# Antibody substitutions against a Bacillaceae DUF2624 protein

A tyrosine on a loop, set among mostly helical residues, is the landmark of this site on the target, a DUF2624 domain-containing protein from Bacillaceae. The binder is an antibody Fv. All structures and changes in binding are computed, and none is confirmed by measurement.

Target sequence: MNIIMQQLINQKINSITESEFIQLAHKHGYQVTPAQTKAIFKIIKAQRIDIGNRSQIDQILERLRTETDPYIAGVVDELFEQFQHYLD

Starting design: VH: QVQLVQSGAEVKKPGASVKVSCKASGYTFTSHKIHWVRQAPGQGLEWMGYIIAADGDASYHQNFKDRVTMTRDTSISTAYMELSRLRSDDTAVYYCARHGPSGPEAYFLAIWGQGTTVTVSS VL: DIVMSQSPSSLSASVGDRVTITCKSSQSIYKISTYYYSLAWYQQKPGKSPKLLIYWASLRASGVPDRFSGSGSGTDFTLTISSLQPEDFATYYCQQRYSGRTFGQGTKLEIK

Predicted structure:
């Protein structure tokens, strides 16, 4: 895994706005409402995300599934997977 | 209502190319991927790849990546799949498909075009 | 690719019968983020495009009769039709989308 690339991806993930998130999800075929996005952001912004930390990512997805719903958790999971492809 | 309407049947010689179109309606075209799936006569379904309508980026299954090109024209909400260097075993019905509109179905191919029969014969 | 193996390849049954079709994946397709298996079942009638029947291994798509049910865990999945109707004559495909997208080879259901 390229450490410099991971740091750049982490910067992008941790700086993403609600508007950018909605556009990213929409581009990949997922419809999320502003209310759903606010709920997601309460959870993902509760810590600084490291895309290379599998335990952290799994905990975030668990919180999303239980505190919102499985559809929302699945959307975020798919988007994390898109960022992970850049590290290959 | 969401619809995918495909171009008509094609008959081709081995070595030629075919370009199938898939016109989308009833939704914002740039908000989804378009997948392509084929089915040879009497056979099962084979996923070929998808195109992201928003930016034109495509992902191809390994078996097709050397011969398939997926494109789109956002001004007419149309996706295209072109298969080159055709062989007789490329004879199939070619489908375009999209994930469902929202909720848990959004992860699976719920909306399908009617199919385009491509026959490759000498 | 994750291989999806269906059985039987074909089957004949009478109206009213309970029918079970199986699908086996070559590895786990469990999606921890959703607590669901990344598996769908499709119905395809002759000359028609596939129709999504079951998604996430066990959830019925909109408009699908409740005689259709899906179940399974690990790598073993089943589609059950509890009381076969004449309109259920079709070929059935399972599909995973955990990694890539692969379909089973299909199960042709014929009505006696």
């Amino acid at each position: 895994m390229n450490i410099i690339m991971q740091q750049l991806i982490n910067q992008k993930i941790n700086s993403i706005t609600e508007s950018e998130f909605i556009q990213l999800a929409h581009k990949h075929g997922y419809q999320v409402t502003p209310a759903q996005t606010k709920a997601i952001f309460k959870i993902i912004k509760a810590q600084r995300i490291d895309i290379g930390n599998r335990s952290q990512i799994d905990q975030i997805l668990e919180r999303l599934r239980t505190e919102t719903d499985p559809y929302i958790a699945g959307v975020v999971d798919e988007l994390f997977e898109q960022f992970q492809h850049y590290l290959d | 209502q969401v619809q995918l309407v495909q171009s008509g049947a094609e008959v081709k010689k081995p070595g030629a190319s075919v370009k199938v179109s898939c016109k989308a309606s009833g939704y914002t075209f740039t908000s989804h991927k378009i997948h392509w799936v084929r089915q040879a006569p009497g056979q099962g379904l084979e996923w070929m790849g998808y195109i992201i309508a928003a930016d034109g980026d495509a992902s191809y299954h390994q078996n097709f990546k050397d011969r398939v090109t997926m494109t789109r024209d956002t001004s007419i909400s149309t996706a295209y799949m072109e298969l080159s260097r055709l062989r007789s075993d490329d004879t199939a019905v070619y489908y375009c498909a999209r994930h469902g509109p929202s909720g848990p179905e959004a992860y699976f191919l719920a909306i399908w075009g009617q199919g385009t029969t491509v026959t490759v014969s000498s | 690719d994750i291989v999806m193996s269906q059985s039987p390849s074909s089957l004949s049954a009478s109206v009213g019968d309970r029918v079970t079709i199986t699908c086996k994946s070559s590895q786990s397709i469990y999606k921890i983020s959703t607590y669901y298996y990344s598996l769908a079942w499709y119905q395809q009638k002759p000359g028609k495009s596939p129709k999504l029947l079951i998604y996430w291994a066990s959830l019925r798509a909109s408009g699908v009769p409740d005689r259709f049910s899906g179940s399974g865990s690990g790598t073993d999945f089943t589609l059950t039709i509890s009381s076969l109707q004449p309109e259920d004559f079709a070929t059935y495909y399972c599909q995973q989308r955990y990694s890539g997208r692969t379909f089973g080879q299909g199960t042709k259901l014929e009505i006696k």

Binder residues are marked VH or VL and numbered sequentially along each chain, without an antibody numbering scheme.

1. The first round tests VH p.Lys33Asn + VL p.Ser33Asn. Predicted verdict: a loss. Neither the starting design nor this variant, altered in CDR-H1 and CDR-L1, can be placed reliably on the target, so contacts cannot explain the result. The starting design stays.

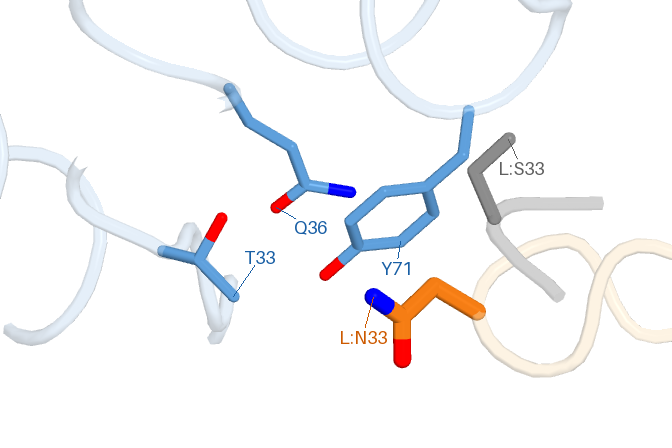
VL p.Ser33Asn near target Thr33, Gln36 and Tyr71, with the old binder laid onto the new pose, the old side chain gray, the new one orange and target residues blue. Each close-up shows one of several predicted models, with close polar atoms joined by dashes; the text follows the consensus of the predictions, so the two can differ.

2. The predicted effect of VH p.Pro104Leu on binding is strongly positive. The proline version has no dependable placement, whereas this CDR-H3 leucine rests against target Pro70 and Tyr71. A branched hydrocarbon suits those two rings, and removing proline may also free the loop to fit. This becomes the best design so far.

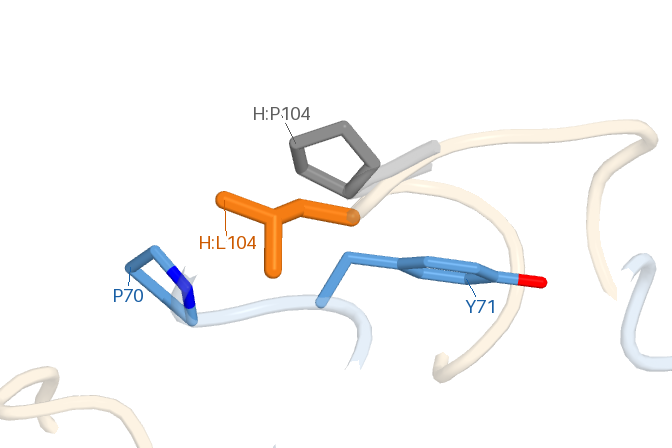
VH p.Pro104Leu beside target Pro70 and Tyr71.

3. I'd call VH p.Gly103Phe a heavy loser for predicted binding. The CDR-H3 glycine only grazes target Tyr71, and with phenylalanine the complex becomes uncertain. The loop probably lacks room for a ring here or needs glycine's backbone freedom. Glycine stays.

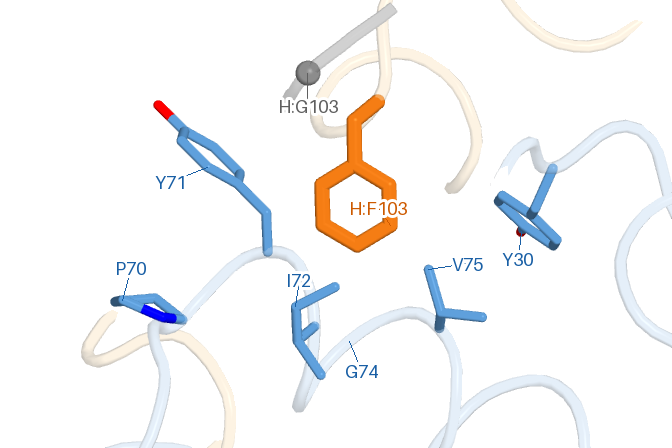
VH p.Gly103Phe with target Tyr30, Pro70, Tyr71 and their neighbors.

4. Modelled binding by the VH p.Lys33Leu variant resembles that of the best design so far. The lysine lies against target His28, hydrogen-bonds to it and forms a salt bridge with target Glu78. Leucine keeps only the packing, which suggests that the polar contacts add little net benefit. The substitution is not carried forward.

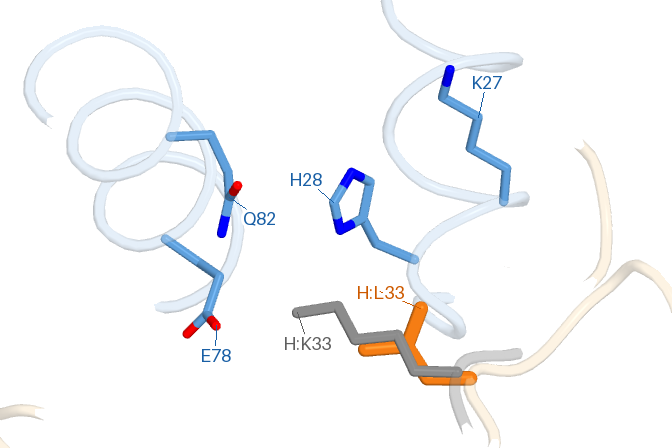
VH p.Lys33Leu among target Lys27, His28, Glu78 and Gln82.

5. For VH p.Tyr107Ser + VL p.Tyr35Gln, the computed verdict is a large loss. VH Tyr107, in CDR-H3, nestles among target Tyr30, Tyr71, Gly74 and Val75, hydrogen-bonding to the backbone of the last three. VL Tyr35, in CDR-L1, lies against target Glu62 and Arg65 and hydrogen-bonds to the glutamate. The variant has no reliable placement and is dropped. Losing the CDR-H3 ring is a plausible cause, though it is not tested alone.

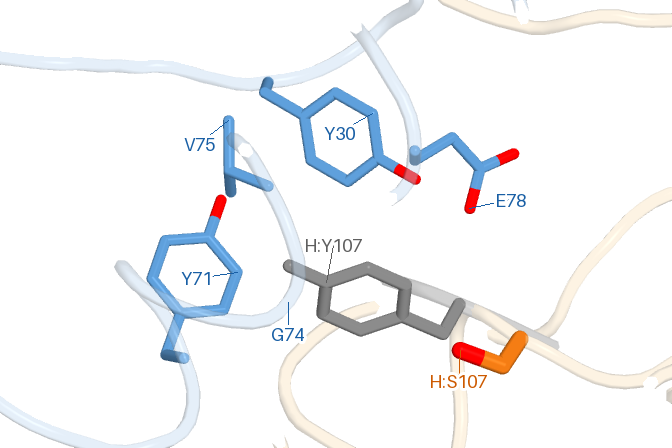
VH p.Tyr107Ser with target Tyr30, Tyr71, Gly74 and Val75.

6. The expected effect of VH p.Lys33Ser + VH p.Asp55Gln on binding is strongly negative. The pair removes two salt bridges, from VH Lys33 to target Glu78 and from VH Asp55 in CDR-H2 to target Lys27, and leaves no trustworthy pose. Since round 4 tolerates losing the first bridge, the likelier causes are loss of the second or serine's poor reach toward target His28. Neither substitution is kept.

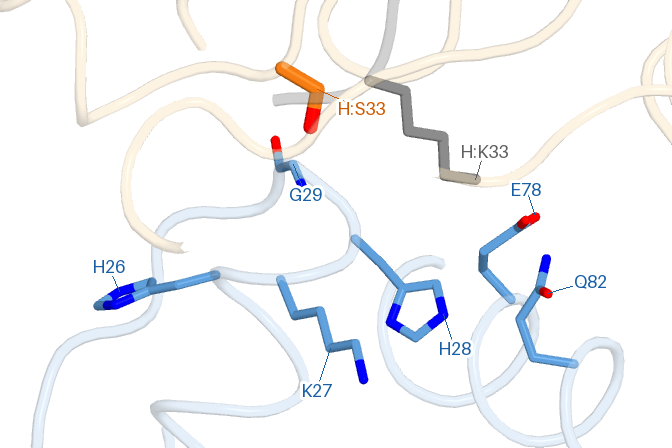
VH p.Lys33Ser near target Lys27, His28, Gly29 and Glu78.

7. I'd expect VL p.Thr34Glu + VL p.Tyr35Lys to bind far worse. VL Thr34 leans on target Pro70 and VL Tyr35 on target Glu62 and Arg65, but neither charged replacement finds a lasting partner. The pose shifts, and VL Ser33 loses target Leu61, Ala73 and Asp77. New contacts from VL Tyr36 to target Pro70 and VL Arg101 to target Glu78 apparently fail to compensate, and the pair is dropped.

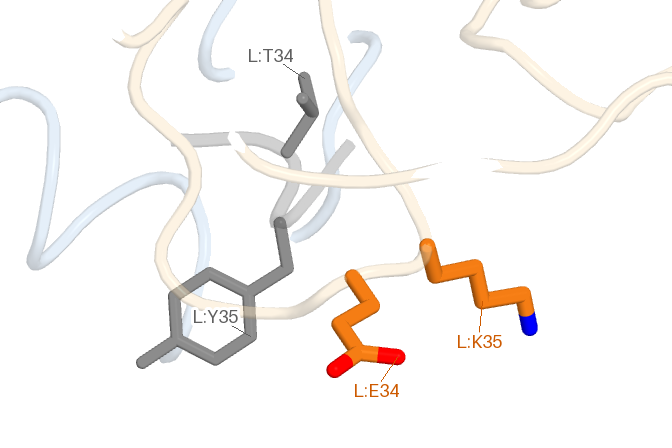
VL p.Thr34Glu + VL p.Tyr35Lys, with the old binder laid onto the new pose and no target residue near enough to draw.

8. Predicted binding by the VH p.Lys33Asn + VH p.His99Tyr variant falls far behind that of the best design so far. Asparagine merely brushes target Lys27 and His28, giving up the lysine's packing and polar bonds. In CDR-H3, tyrosine skims target Tyr30 just as histidine does. Lost packing against target His28 would fit the other VH Lys33 variants, although the added ring may also be costly. Both original residues stay.

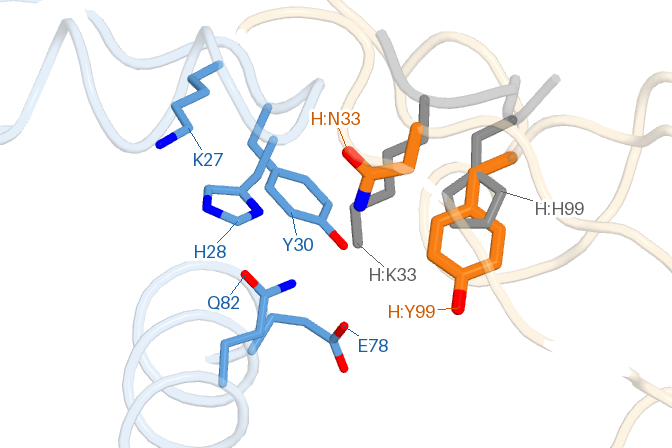
VH p.Lys33Asn + VH p.His99Tyr with target Lys27, His28, Tyr30 and Glu78.

9. This round tests VL p.Ser33Trp. Predicted verdict: a large loss. Like serine, tryptophan contacts target Leu61, Ala73 and Asp77 and hydrogen-bonds to the aspartate, so its own contacts do not explain the drop. Nearby, VL Tyr35 loses its hold on target Glu62, while the VL Ile32 backbone gains a hydrogen bond to target Arg65. The bulk may be displacing CDR-L1, and serine stays.

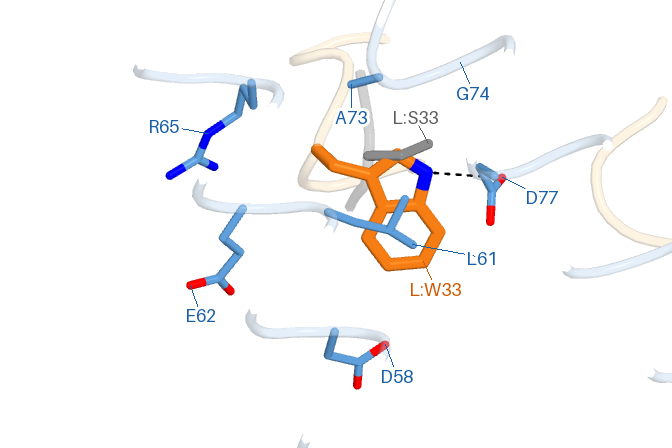
VL p.Ser33Trp among target Leu61, Glu62, Arg65, Ala73 and Asp77.

10. The modelled effect of VH p.Ser31Asn + VH p.Tyr107Phe on binding is positive. Phenylalanine keeps the tyrosine's packing against target Tyr30, Tyr71, Gly74 and Val75 without its hydrogen bonds. In CDR-H1, serine's backbone bond to target Gly29 gives way to light contact with target His26 and Gly29, and VL Tyr35 stops packing against target Glu62. The largely nonpolar patch may prefer a ring with no hydroxyl to bury, but neither substitution can be credited alone. Both are carried forward.

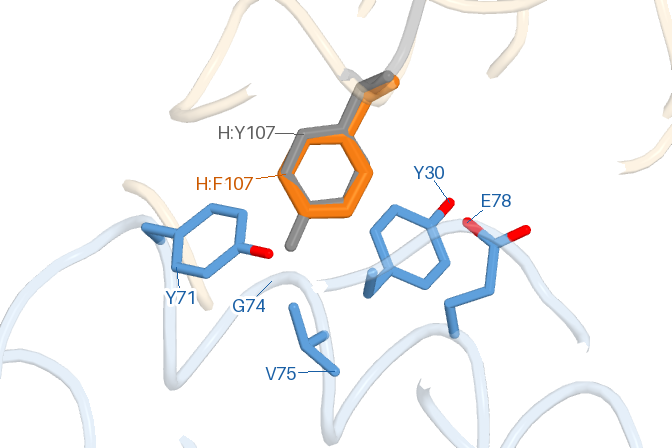
VH p.Tyr107Phe beside target Tyr30, Tyr71, Gly74 and Val75.

11. I'd call VH p.Phe107Leu + VL p.Lys31Tyr a major setback for predicted binding. Leucine keeps three of the ring's partners but misses target Val75, and VH Ala106 loses target Tyr30. In CDR-L1, the lysine's salt bridges to target Asp77 and Glu81 disappear, and tyrosine makes no stable contact. Either loss could outweigh the new contacts from VH His99 to target Tyr30 and VL Arg101 to target Glu78. The pair is dropped.

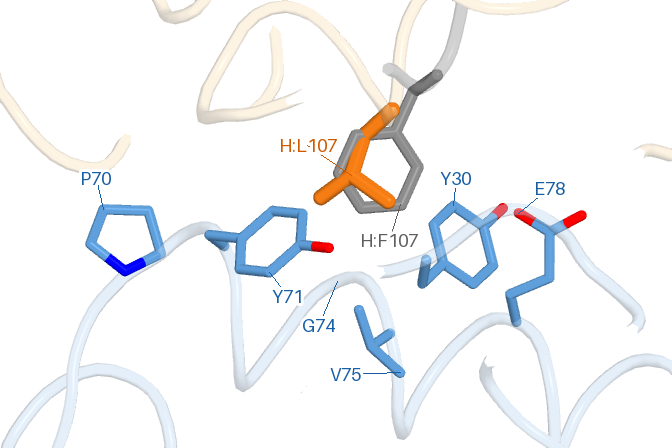
VH p.Phe107Leu with target Tyr30, Pro70, Tyr71, Gly74 and Val75.

12. Computed binding by the VL p.Thr34Leu variant trails that of the best design so far. Threonine touches target Pro70, and leucine extends that contact to target Ala73 and Gly74. However, neighboring VL Ser33 stops packing against target Ala73 and Asp77. The larger side chain seems to gain surface at its neighbor's expense, and threonine stays.

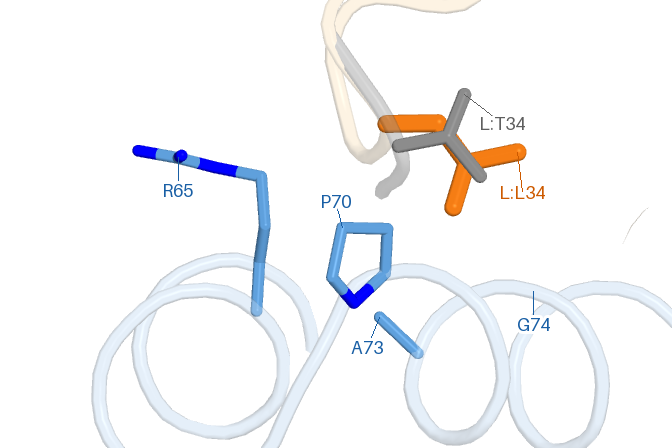
VL p.Thr34Leu near target Arg65, Pro70, Ala73 and Gly74.

13. For VH p.Tyr50Ile + VL p.Ser33Leu, the predicted verdict is a large loss. The CDR-H2 tyrosine grazes target Gln82, while isoleucine has no consistent partner. Leucine keeps serine's packing against target Leu61 and Asp77 and adds a backbone bond to target Arg65, but loses target Ala73 and the hydrogen bond to the aspartate. Elsewhere, target His28 trades a hydrogen bond from VH Lys33 for packing by VH Ile52, and VL Arg97 pairs with target Glu81. A poorer CDR-L1 fit may contribute, and neither substitution is kept.

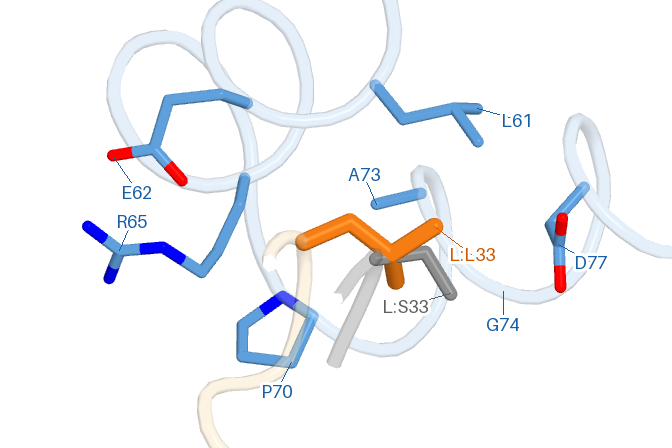
VL p.Ser33Leu among target Leu61, Arg65, Ala73 and Asp77.

14. The predicted effect of VL p.Tyr35Gly + VL p.Tyr98Thr on binding is positive. Glycine gives up the tyrosine's packing and hydrogen bond with target Arg65, which it now only brushes, and the VL Ile32 backbone bonds to that arginine instead. In CDR-L3, threonine skims target Glu81, where tyrosine has no lasting contact. VH Asp57 gains a hydrogen bond to target Tyr86, and target His28 again trades its VH Lys33 bond for VH Ile52 packing. Removing bulk may let the Fv settle better, though the two contributions cannot be separated. Both are carried forward.

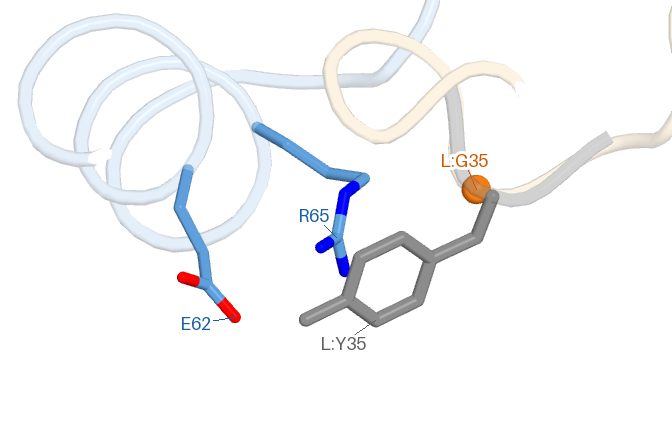
VL p.Tyr35Gly beside target Glu62 and Arg65.

15. I'd call VH p.Asp57Met + VH p.Phe107Trp a loser for modelled binding. In CDR-H2, methionine replaces the hydrogen bond to target Tyr86 with packing. Tryptophan retains all of phenylalanine's partners and adds a hydrogen bond to target Tyr30, but VL Thr34 comes away from target Pro70. The ring may be too large, or the aspartate's bond may matter. The pair is dropped.

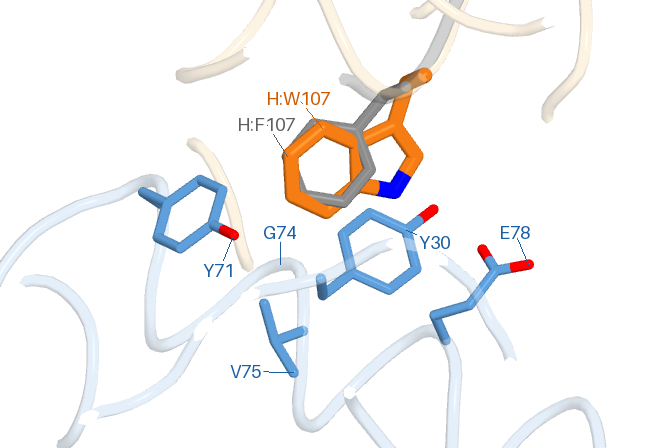
VH p.Phe107Trp with target Tyr30, Tyr71, Gly74 and Val75.

16. Expected binding by the VH p.Phe107Ile + VL p.Lys31His variant lags far behind that of the best design so far, and its placement is uncertain. Isoleucine lacks the flat ring that meets target Tyr30 and Tyr71. Histidine, shorter than lysine and mostly neutral, is unlikely to bridge target Asp77 and Glu81. As in round 11, either position could be responsible, and neither substitution is kept.

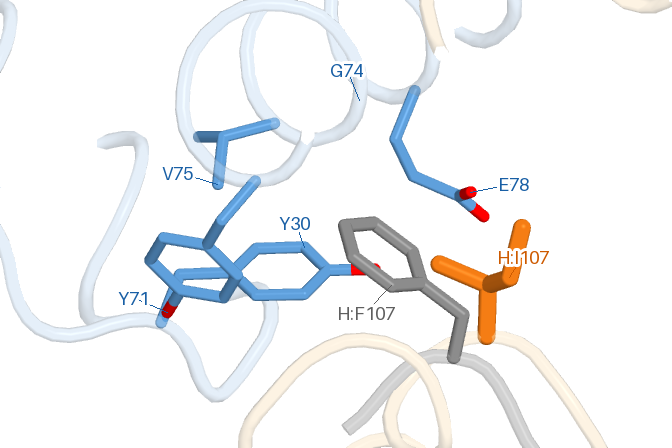
VH p.Phe107Ile near target Tyr30, Tyr71, Gly74 and Val75.

17. This round tests VH p.Leu104Val + VL p.Ser33Ile. Computed verdict: a large loss. Valine, like leucine, meets target Pro70 and Tyr71. Isoleucine adds target Leu64 and Val76 to serine's packing partners but forfeits the hydrogen bonds to target Asp77 and Arg65. VH Ala54 and VL Thr34 lose packing, while VL Lys31 and VL Trp56 gain some. Extra nonpolar contact may not repay the lost bonds, though the shorter valine could also contribute. The pair is dropped.

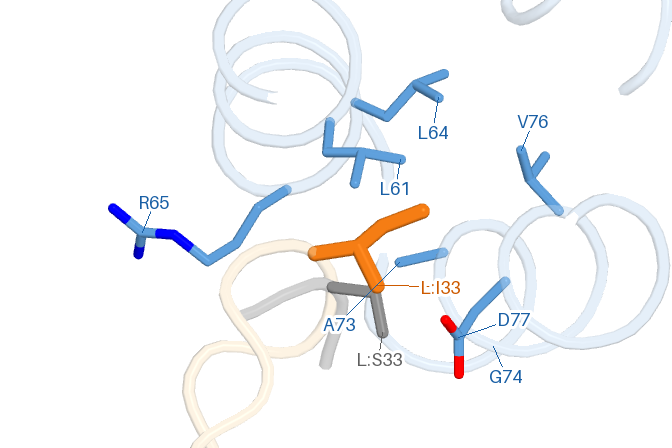
VL p.Ser33Ile among target Leu61, Leu64, Arg65, Val76 and Asp77.

18. The modelled effect of VH p.Asn31Leu + VL p.Ser33Phe on binding is negative. In the best design so far, VH Asn31 has a backbone hydrogen bond with target Gly29, whereas leucine only grazes target Gly29 and Gln31. Phenylalanine reaches target Leu64, Val76 and Phe80, but loses target Ala73 and Arg65 and bonds to target Asp77 through its backbone instead. VH His32, Tyr50 and Ile52 lose contacts as new polar ones form elsewhere, so no single cause stands out. Neither substitution is kept.

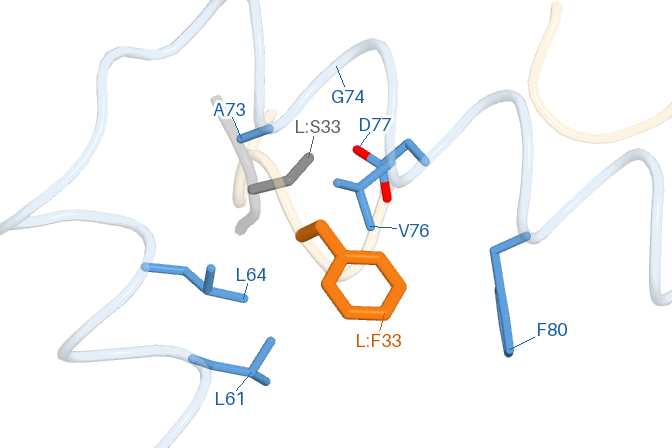
VL p.Ser33Phe with target Leu61, Leu64, Val76, Asp77 and Phe80.

The best design overall is that of round 14, which carries VH p.Ser31Asn + VH p.Pro104Leu + VH p.Tyr107Phe + VL p.Tyr35Gly + VL p.Tyr98Thr. It is predicted to bind far better than the starting design, and its interface is modelled with confidence.

Final design: VH: QVQLVQSGAEVKKPGASVKVSCKASGYTFTNHKIHWVRQAPGQGLEWMGYIIAADGDASYHQNFKDRVTMTRDTSISTAYMELSRLRSDDTAVYYCARHGPSGLEAFFLAIWGQGTTVTVSS VL: DIVMSQSPSSLSASVGDRVTITCKSSQSIYKISTGYYSLAWYQQKPGKSPKLLIYWASLRASGVPDRFSGSGSGTDFTLTISSLQPEDFATYYCQQRTSGRTFGQGTKLEIK

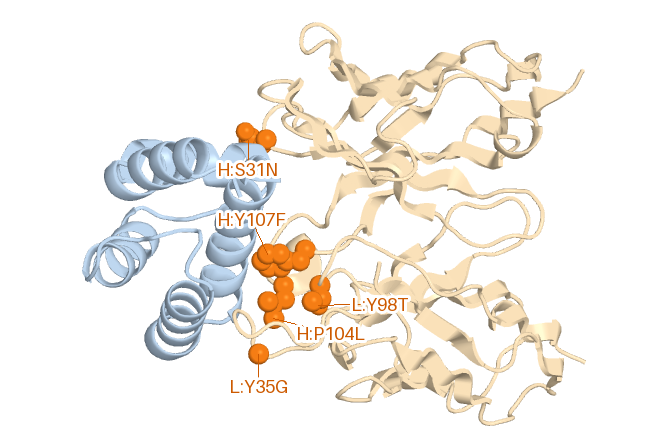
The whole final complex, with the target pale blue, the binder pale orange and side chains that differ from the start as orange spheres.

The predictions favor a hydrophobic CDR-H3 against target Tyr30, Pro70, Tyr71, Gly74 and Val75. Leucine at VH 104 is the one gain isolated by a single substitution, and glycine is strongly preferred to phenylalanine beside it at VH 103. Phenylalanine is the best-supported choice at VH 107, although every test there includes a second substitution.

In CDR-L1, they favor lysine at VL 31 facing target Asp77 and Glu81, followed by small residues: a hydrogen-bonding serine at VL 33, threonine at VL 34 and glycine at VL 35, the last tested only alongside threonine at VL 98. VL Arg97 and Arg101 add positive charge along the same acidic stretch. VH 33 appears to need a side chain long enough to lie against target His28, with charge optional. VH Asp55 and Asp57 supply polar partners for target Lys27 and Tyr86, though neither is tested alone.

The predictions argue against bulk at VH 103, VL 33 and VL 34, against charging VL 34 and VL 35 together, and against giving up the VH 107 ring along with the VL 31 lysine. In CDR-L1 especially, side chains that touch more of the target repeatedly come with weaker predicted binding.